# Mutating an antibody against an HPr phosphocarrier protein

The target was an HPr family phosphocarrier protein from Clostridia incertae sedis. Its site was a mostly helical surface, with a stretch rich in arginines beside a patch of hydrophobic side chains.

Target sequence: MLKKTIVIRQEEGLSPRVAARLVRHAQSCACRLECAAPGGQISMKSLMGVLSLGLGCGESITLIADGEDEAAAMETMEALLTKEGEE

Starting antibody Fv: VH: DVQLVESGGGLVQPGGSRKLSCAASGFTFSKYAMHWVRQAPEMGLEWVAYIEQGGSEKYYGDTVKGRFTISRDNPKNTLFLQMTSLRSEDTAMYYCARADDYDDLDIYYFSYWGQGTSVTVSS VL: NIMLTQSPSSLAVSAGERVTMSCKSTQSLYLSQLNKNALAWYQQKPGQSPKLLIYWASTRASGVPDRFTGSGSGTDFTLTINSVQPEDLAVYYCHQGFGLDTFGGGTKLEIK

Predicted starting complex, target first:
């Protein structure tokens, strides 16, 4: 199990575009992928869940990956939140 | 005048391999994500694979993951599906589809489809 | 994964009748920031490739007759054909591309 807090660097935050990319990747992963939130853990495979987070650029998200592909999943989720941001 | 023309289908033995091609014309191929969608005889549509415009991001349906590889050659306007470890349940018409983007959100719908190429996996 | 369930699986009507068919999603497809739903409908006539009918749940694609109407929001969507024509004989599929793409199981429309 991996747990990592990531600062969102996508200029648009968790916009519908960023959320769709995160959900698509999460659904392609075998491991459990979740986000720690005030009301409990939210699945990163749930579109409604991810959209409801409402996080902006510069805010933090805490991801939990648990399974066979957890390391690769976490690496790609972090890249989606931090690297390809400027459009 | 957007055209997508699939080829490379045919009869193949279980456990065999086959590479499908889709020739694209009438649009700037490298600006569009591309998909493969299949339809078994008398069945519904099943999404197979996705490839991003530059070819770096790829995703697969659960039933083909680990056995199929999508790729593209942007200079040649060609999409590919490399199939391996073929099974009888892979028997289907295979369509390539151009993904159009909902307001640049990377959320897709399929505005253009090819005519399909038939793959039969005979036991 | 986002599952789409279509109903009925098939129906038969006379030309000129009004038909409705349903698509239900296991997750909301509503984008509150745009007040739009990312759902598409396709028509597949016998022996042909699928053809786009509707995107954004209710926007007709180019060349699609006015008798085709998409409606609904969130998890519940409807395709309506106001006055069915003989050439509307087809299977109709709903589709979402938010996450990994999925299609509904289809609704087969037959003309008596």
């Amino acid at each position: 199990m991996l747990k990592k807090t990531i600062v969102i660097r996508q200029e648009e935050g968790l916009s519908p575009r960023v959320a769709a990319r995160l959900v698509r990747h999460a659904q392609s992963c075998a491991c459990r992928l979740e986000c720690a939130a005030p009301g409990g853990q939210i699945s990163m495979k749930s579109l409604m869940g991810v959209l409801s987070l409402g996080l902006g650029c510069g805010e933090s998200i805490t991801l939990i990956a648990d399974g066979e592909d957890e390391a690769a999943a976490m690496e790609t989720m972090e890249a989606l939140l931090t690297k390809e941001g400027e459009e | 005048d957007v055209q997508l023309v699939e080829s490379g289908g045919g009869l193949v033995q279980p456990g065999g391999s086959r590479k499908l091609s889709c020739a694209a014309s009438g649009f700037t191929f490298s600006k569009y994500a591309m998909h493969w969608v299949r339809q078994a005889p008398e069945m519904g549509l099943e999404w197979v694979a996705y490839i991003e415009q530059g070819g770096s991001e790829k995703y697969y349906g659960d039933t083909v993951k680990g056995r199929f590889t999508i790729s593209r050659d942007n200079p040649k306007n060609t999409l590919f599906l490399q199939m391996t470890s073929l099974r009888s349940e892979d028997t289907a018409m295979y369509y390539c589809a151009r993904a159009d983007d909902y307001d640049d959100l990377d959320i897709y719908y399929f505005s253009y489809w090819g005519q399909g190429t038939s793959v039969t996996v005979s036991s | 994964n986002i599952m789409l369930t279509q109903s009925p699986s098939s129906l038969a009507v006379s030309a000129g009748e009004r038909v409705t068919m349903s698509c239900k999603s296991t997750q909301s497809l509503y984008l509150s920031q745009l007040n739009k739903n990312a759902l598409a409908w396709y028509q597949q006539k016998p022996g042909q490739s699928p053809k786009l009918l509707i995107y954004w749940a209710s926007t007709r694609a180019s060349g699609v007759p006015d008798r085709f109407t998409g409606s609904g929001s969130g998890t519940d969507f409807t395709l309506t054909i106001n006055s069915v024509q003989p050439e509307d004989l087809a299977v109709y599929y709903c589709h979402q591309g938010f996450g990994l793409d999925t299609f509904g199981g289809g609704t087969k429309l037959e003309i008596k």

Every structure here was modelled, and every outcome was predicted from those models rather than measured. Residues are numbered sequentially along each chain. Each step mutated the baseline, meaning the best design up to that point.

## Step 1: heavy-chain Tyr59Arg + Asp106Tyr + Tyr108Phe

Tyr59 lay against target Arg24, His25 and Ser28. Asp106 formed salt bridges with target Arg17 and Arg21, and Tyr108 touched Arg24. The variant greatly underperformed in silico and had no reliable pose. Removing an acid while adding an arginine probably suited this positive surface poorly.

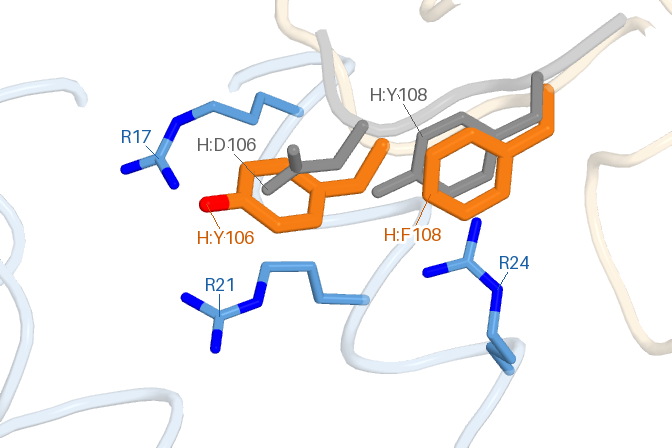
Heavy-chain Asp106Tyr + Tyr108Phe overlaid on the baseline pose, with old side chains gray, new ones orange, and target Arg17, Arg21 and Arg24 blue. Throughout, dashed lines are the polar contacts of just the one model drawn; the discussion ignores those that don't recur across predictions.

## Step 2: heavy-chain Glu57Pro + light-chain Gln33Tyr

Glu57 paired with target Arg21, while Gln33 rested on target Pro16. The mutations were predicted to be deleterious. Pro57 touched target Glu87, Tyr33 stayed on Pro16, and heavy-chain Glu52 took over the salt bridge, so the contacts did not readily explain the decline.

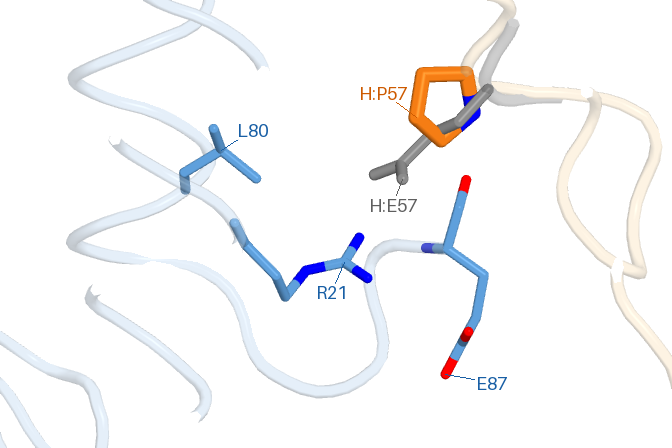
Heavy-chain Glu57Pro with target Arg21, Leu80 and Glu87.

## Step 3: heavy-chain Asp106Tyr + light-chain Gly97Tyr

Both original residues hydrogen-bonded to target Arg24 through their backbones, and Asp106 also supplied its salt bridges. This pair fell far below the baseline in silico and could not be placed confidently. Lost charge pairing or crowding by the rings may have been responsible.

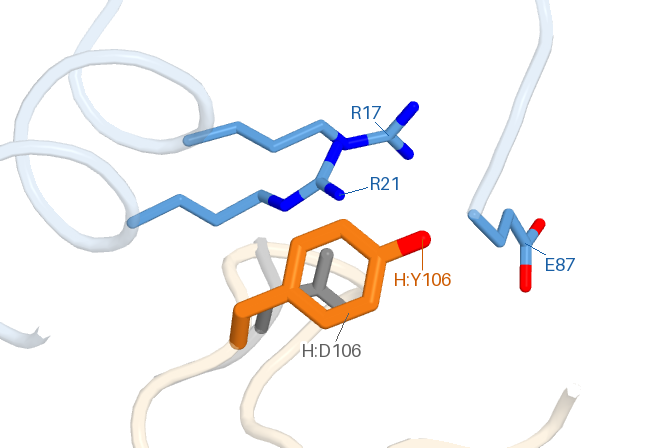
Heavy-chain Asp106Tyr with target Arg17, Arg21 and Glu87.

## Step 4: heavy-chain Ile107Trp + light-chain Gln27Tyr

Ile107 sat on target Ala20, and the antibody's Gln27 hydrogen-bonded to the backbone of target Leu47. The prediction was strongly deleterious, with no dependable pose. The larger side chains may not have fitted.

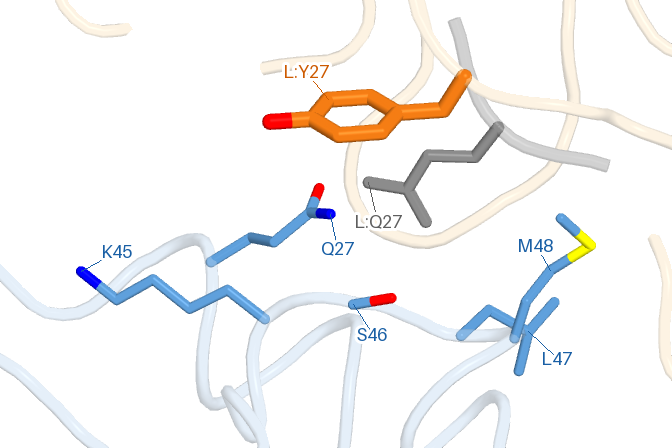
Light-chain Gln27Tyr with target Lys45, Leu47 and Met48.

## Step 5: heavy-chain Tyr59Leu + Leu105Thr + light-chain Phe98Gly

Tyr59 hydrogen-bonded to target His25, Leu105 touched target Arg17, and Phe98 contacted target Leu47 and Arg24. The variant outperformed the starting design in silico and became the baseline.

Leu59 still touched Arg24 and His25, while Thr105 and Gly98 only grazed the target. Heavy-chain Glu57 picked up a hydrogen bond to His25, and light-chain Leu31 reached Leu47. These gains may have offset the loss of the bonds from heavy-chain Asp106 to target Arg21 and from light-chain Gly97 to target Arg24.

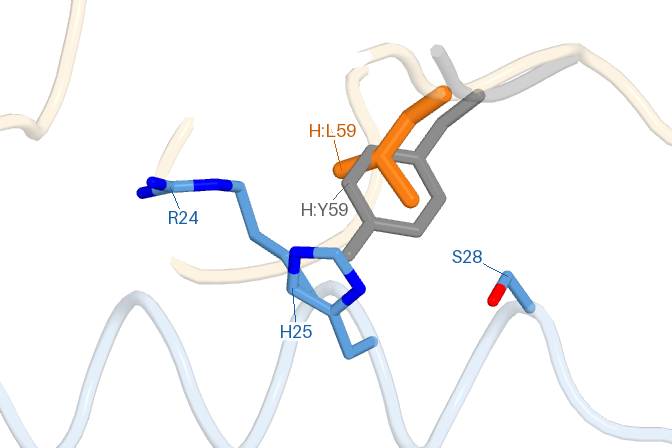
Heavy-chain Tyr59Leu with target Arg24, His25 and Ser28.

## Step 6: heavy-chain Leu59Phe + Asp104Gly + light-chain Gln33Asp

Leu59 contacted target Arg24 and His25, Asp104 brushed target Arg17, and Gln33 touched target Pro16. The combination underperformed in silico. Phe59 additionally reached target Ser28 and the other contacts persisted, leaving no obvious cause.

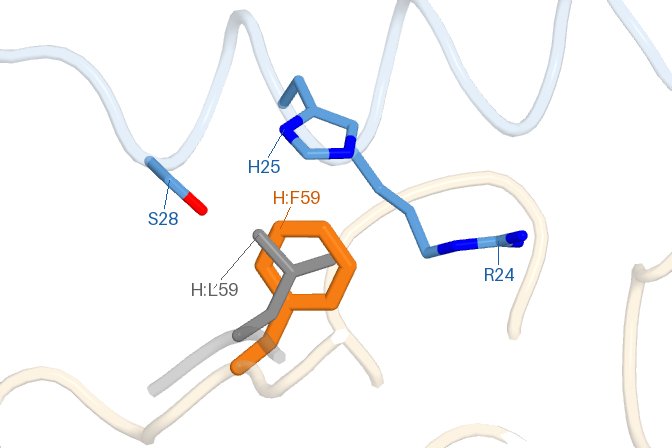
Heavy-chain Leu59Phe with target Arg24, His25 and Ser28.

## Step 7: heavy-chain Leu59Asn + Thr105Trp + light-chain Gln27Arg

Leu59 lay on target Arg24 and His25, and Thr105 skimmed target Pro16, Arg17 and Ala20. The antibody's Gln27 bonded to the target backbone at Lys45 and Leu47. These mutations were predicted to be highly deleterious, and the pose became uncertain. Added bulk or positive charge could have contributed.

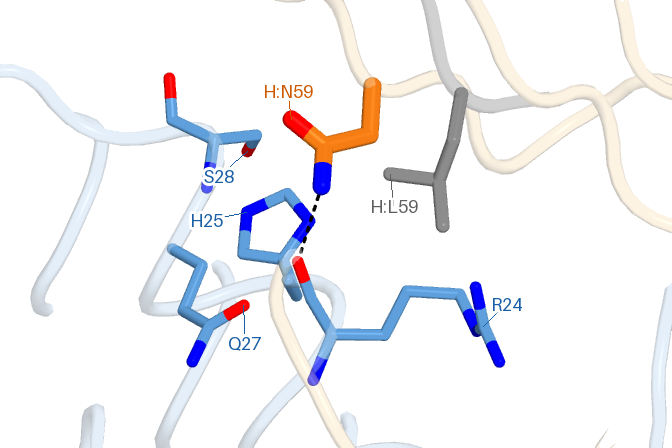
Heavy-chain Leu59Asn with target Arg24, His25, Gln27 and Ser28.

## Step 8: heavy-chain Tyr50Asn + light-chain Tyr30Leu + Gly99Val + Leu100Phe

Tyr50 and Gly99 lightly touched the region around target Arg24, and Tyr30 grazed target Leu51. Leu100 lay across target Arg24, Gln27 and Ser28. The variant underperformed by a wide margin in silico, without a trustworthy pose. Enlarging adjacent CDR-L3 residues may have crowded the helix.

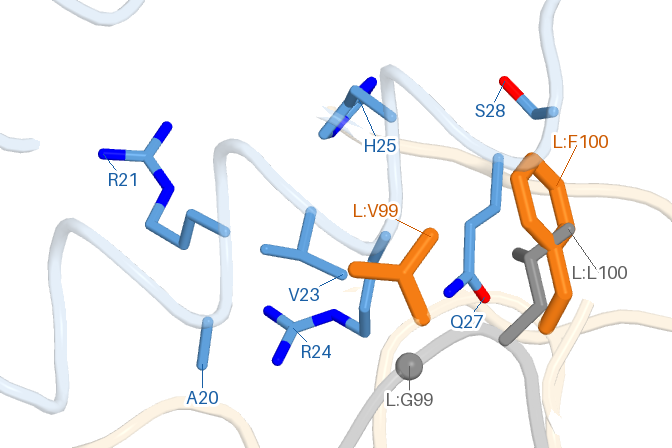
Light-chain Gly99Val + Leu100Phe overlaid on the baseline pose, with target Val23, Arg24, Gln27 and Ser28.

## Step 9: heavy-chain Thr105Gln + light-chain Ser28Phe + Leu31Trp + Leu100Thr

The antibody's Thr105 and Ser28 made only glancing contacts. Leu31 rested on target Leu47, and Leu100 on target Arg24, Gln27 and Ser28. A strongly deleterious effect was predicted. No convincing pose emerged, possibly because both leucines had provided a close fit.

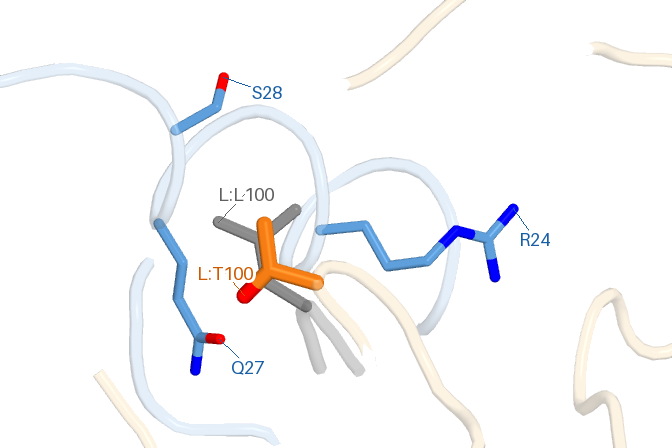
Light-chain Leu100Thr overlaid on the baseline pose, with target Arg24, Gln27 and Ser28.

## Step 10: heavy-chain Glu57Lys + Asp106Ala

Glu57 formed a salt bridge with target Arg21, as Asp106 did with target Arg17. In silico, the variant severely underperformed and lacked a reliable pose. Reversing one charge and removing the other probably spoiled the match to the arginines.

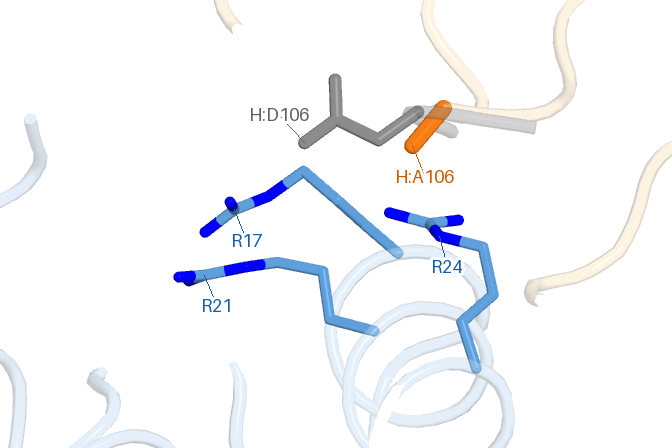
Heavy-chain Asp106Ala overlaid on the baseline pose, with target Arg17, Arg21 and Arg24.

## Step 11: heavy-chain Leu59Tyr + Ala99Gly

Leu59 touched target Arg24 and His25, whereas Ala99 had no consistent contact. The pair was predicted to be beneficial and was carried forward.

The restored Tyr59 regained target Ser28 and the His25 hydrogen bond, which heavy-chain Glu57 gave up. Heavy-chain Thr105 settled against target Pro16. Tyrosine offers both a broad ring and a hydroxyl, so step 5 may have improved despite losing it, although Gly99 could also have helped by changing the loop's flexibility.

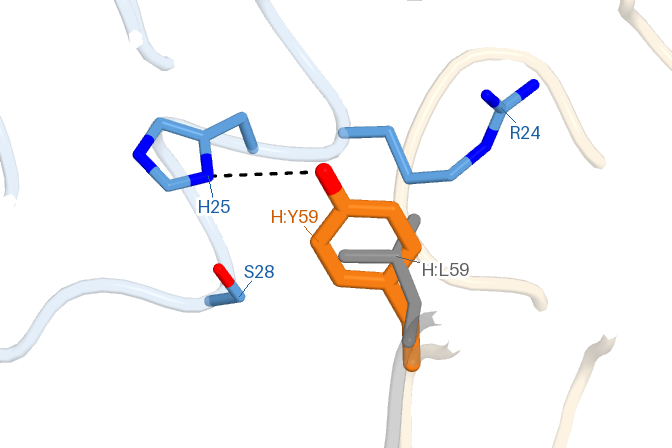
Heavy-chain Leu59Tyr with target Arg24, His25 and Ser28.

## Step 12: heavy-chain Gln53Glu + Glu57Tyr + light-chain Ser28Gly + Gly98Met

Gln53 had no lasting contact, and Glu57 paired with target Arg21. The antibody's Ser28 touched target Met48, while Gly98 skimmed target Ala20, Val23 and Leu47. This variant outperformed the baseline in silico and replaced it.

Tyr57 exchanged the salt bridge for contact with target Leu80, and Met98 nestled against Leu47 and Met48. Glu53 and Gly28 made only faint contacts. Elsewhere, heavy-chain Ile107 moved from Ala20 to Leu47, heavy-chain Tyr108 met target Arg24, and light-chain Leu31 reached Met48. Better hydrophobic coverage was a plausible reason, though no mutation was tested alone.

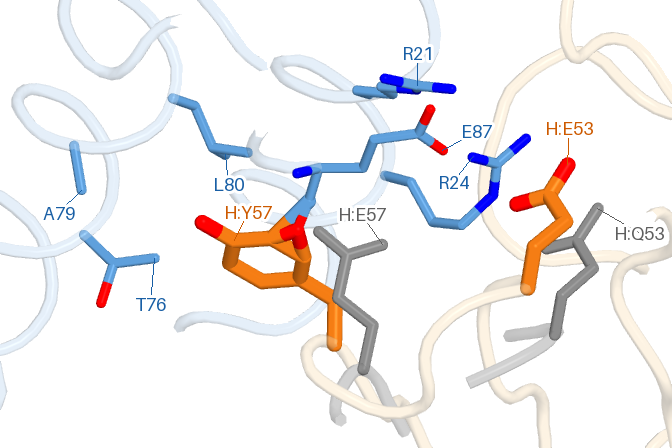
Heavy-chain Glu57Tyr + Gln53Glu with target Arg21, Leu80 and Glu87.

## Step 13: heavy-chain Ser56Arg + Tyr57Gln + Ile107Leu + light-chain Gly99Asp

Ser56 had no stable contact, Tyr57 touched target Leu80, and Ile107 touched target Leu47. Gly99 grazed target Val23, Arg24 and Gln27. The set was predicted to be very deleterious, with the pose unresolved. Disturbed hydrophobic contacts were one possible cause.

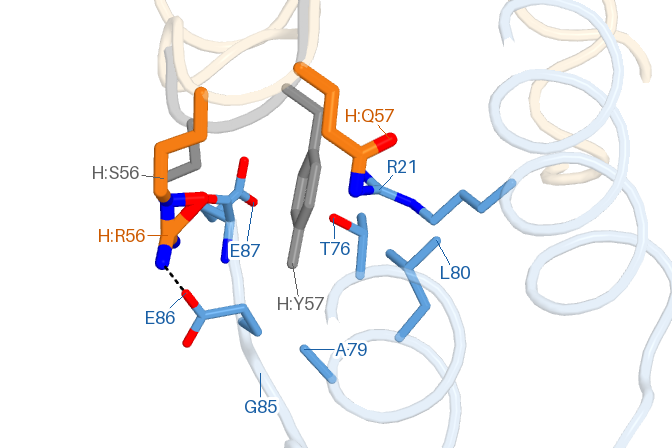
Heavy-chain Tyr57Gln + Ser56Arg with target Arg21, Leu80, Glu86 and Glu87.

## Step 14: heavy-chain Thr105Ser + light-chain Gly99Met

Thr105 rested on target Pro16, and Gly99 lay close to target Val23, Arg24 and Gln27. The pair greatly underperformed in silico. Met99 pressed against Val23 and Gln27, but Ser105 only brushed the surface. Light-chain Leu100 lost its bond to target Gln27 and its contact with target Ser28, and heavy-chain Ile107 left target Leu47. The methionine may have displaced its neighbors.

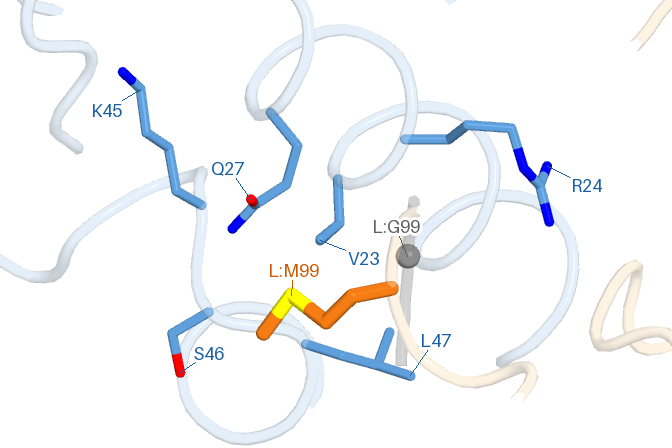
Light-chain Gly99Met with target Val23, Arg24, Gln27 and Leu47.

## Step 15: heavy-chain Glu53Asp + Asp104Trp + light-chain Leu31Val + Leu34Phe

Glu53 and Asp104 grazed target Glu87 and Arg17, respectively. Leu31 covered target Leu47 and Met48, and Leu34 touched target Pro16. The predicted effect was deleterious. Phe34 kept Pro16, and Asp53 and Trp104 offered little contact, while the shorter Val31 lost both partners. That gap may have mattered, as may the lost bonds from heavy-chain Asp106 to target Arg21 and from light-chain Gln33 to target Leu51.

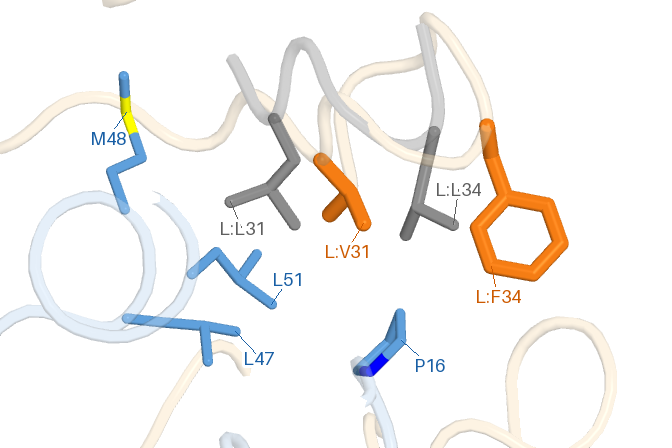
Light-chain Leu31Val + Leu34Phe with target Pro16, Leu47, Met48 and Leu51.

## Step 16: heavy-chain Glu52Ser + Ser56Thr + Tyr59Gly + light-chain Leu100Phe

Glu52 and Ser56 lacked regular contacts, while Tyr59 and Leu100 together covered target Arg24, His25, Gln27 and Ser28. The variant underperformed heavily in silico. Ser52 and Thr56 hydrogen-bonded to target Glu86, but Gly59 hardly reached the helix and Phe100 lost target Ser28. New bonds to the target's tail apparently could not replace the helix contacts.

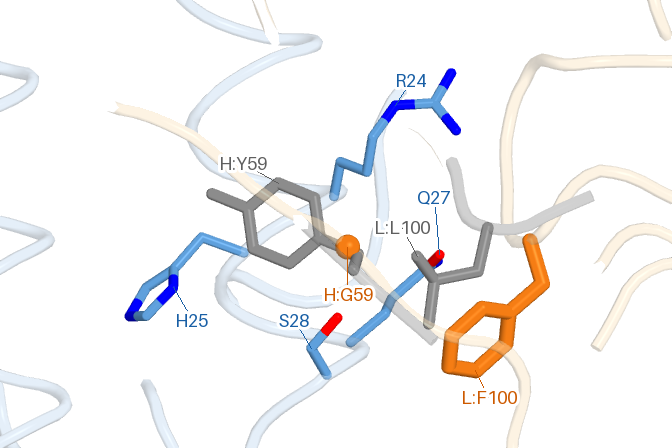
Light-chain Leu100Phe + heavy-chain Tyr59Gly with target Arg24, His25, Gln27 and Ser28.

## Step 17: heavy-chain Glu52Lys + Tyr57His

Glu52 had no persistent partner, and Tyr57 lay on target Leu80. These mutations were predicted to be strongly deleterious. Lys52 formed a salt bridge with target Glu87 but sat near the positive target Arg21, while His57 shifted to target Glu86. Contacts with target Arg24, Leu47 and Met48 also thinned. Repulsion and lost packing probably outweighed the new bridge.

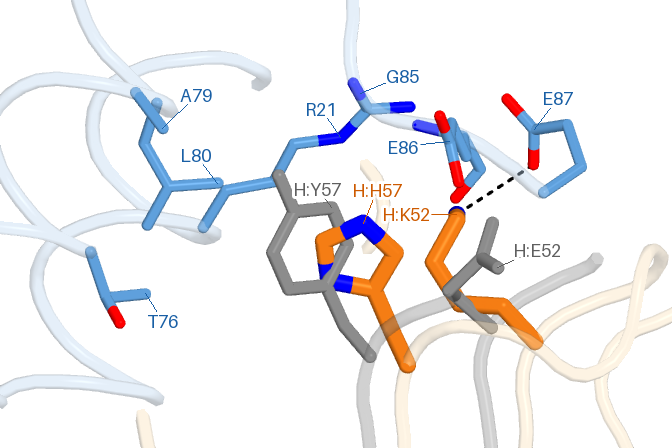
Heavy-chain Tyr57His + Glu52Lys with target Arg21, Leu80, Glu86 and Glu87.

## The resulting design

The best design came from step 12. It far outperformed the start in silico and had a confidently modelled interface. It carried heavy-chain Gln53Glu + Glu57Tyr + Ala99Gly + Leu105Thr and light-chain Ser28Gly + Phe98Met.

Final sequence: VH: DVQLVESGGGLVQPGGSRKLSCAASGFTFSKYAMHWVRQAPEMGLEWVAYIEEGGSYKYYGDTVKGRFTISRDNPKNTLFLQMTSLRSEDTAMYYCARGDDYDDTDIYYFSYWGQGTSVTVSS VL: NIMLTQSPSSLAVSAGERVTMSCKSTQGLYLSQLNKNALAWYQQKPGQSPKLLIYWASTRASGVPDRFTGSGSGTDFTLTINSVQPEDLAVYYCHQGMGLDTFGGGTKLEIK

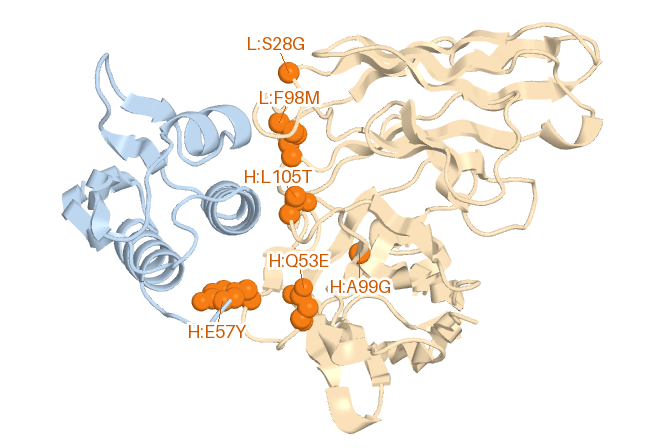
The final complex, with the target pale blue, the binder pale orange, and side chains that differ from the start as orange spheres.

## What this target wants from a binder

Mutations always came in groups, so these preferences are inferences. Along the arginine-rich helix, the predictions favored an acid at heavy-chain 106, facing target Arg21, and tyrosines at heavy-chain 50, 59 and 108 around target Arg24, with Tyr59 also bonding to target His25. Nearby, they favored a small light-chain Gly99, with Leu100 against target Gln27 and Ser28.

For target Leu47 and Met48, they favored nonpolar side chains: light-chain Leu31 and Met98, joined on Leu47 by heavy-chain Ile107. Heavy-chain Tyr57 extended the coverage to target Leu80, while heavy-chain Thr105 and light-chain Leu34 met target Pro16.

The predictions disfavored every variant that removed heavy-chain Asp106, added arginine or lysine to CDR-H2, enlarged light-chain Gly99, or replaced heavy-chain Ile107 or light-chain Gln27, Leu31 or Leu100.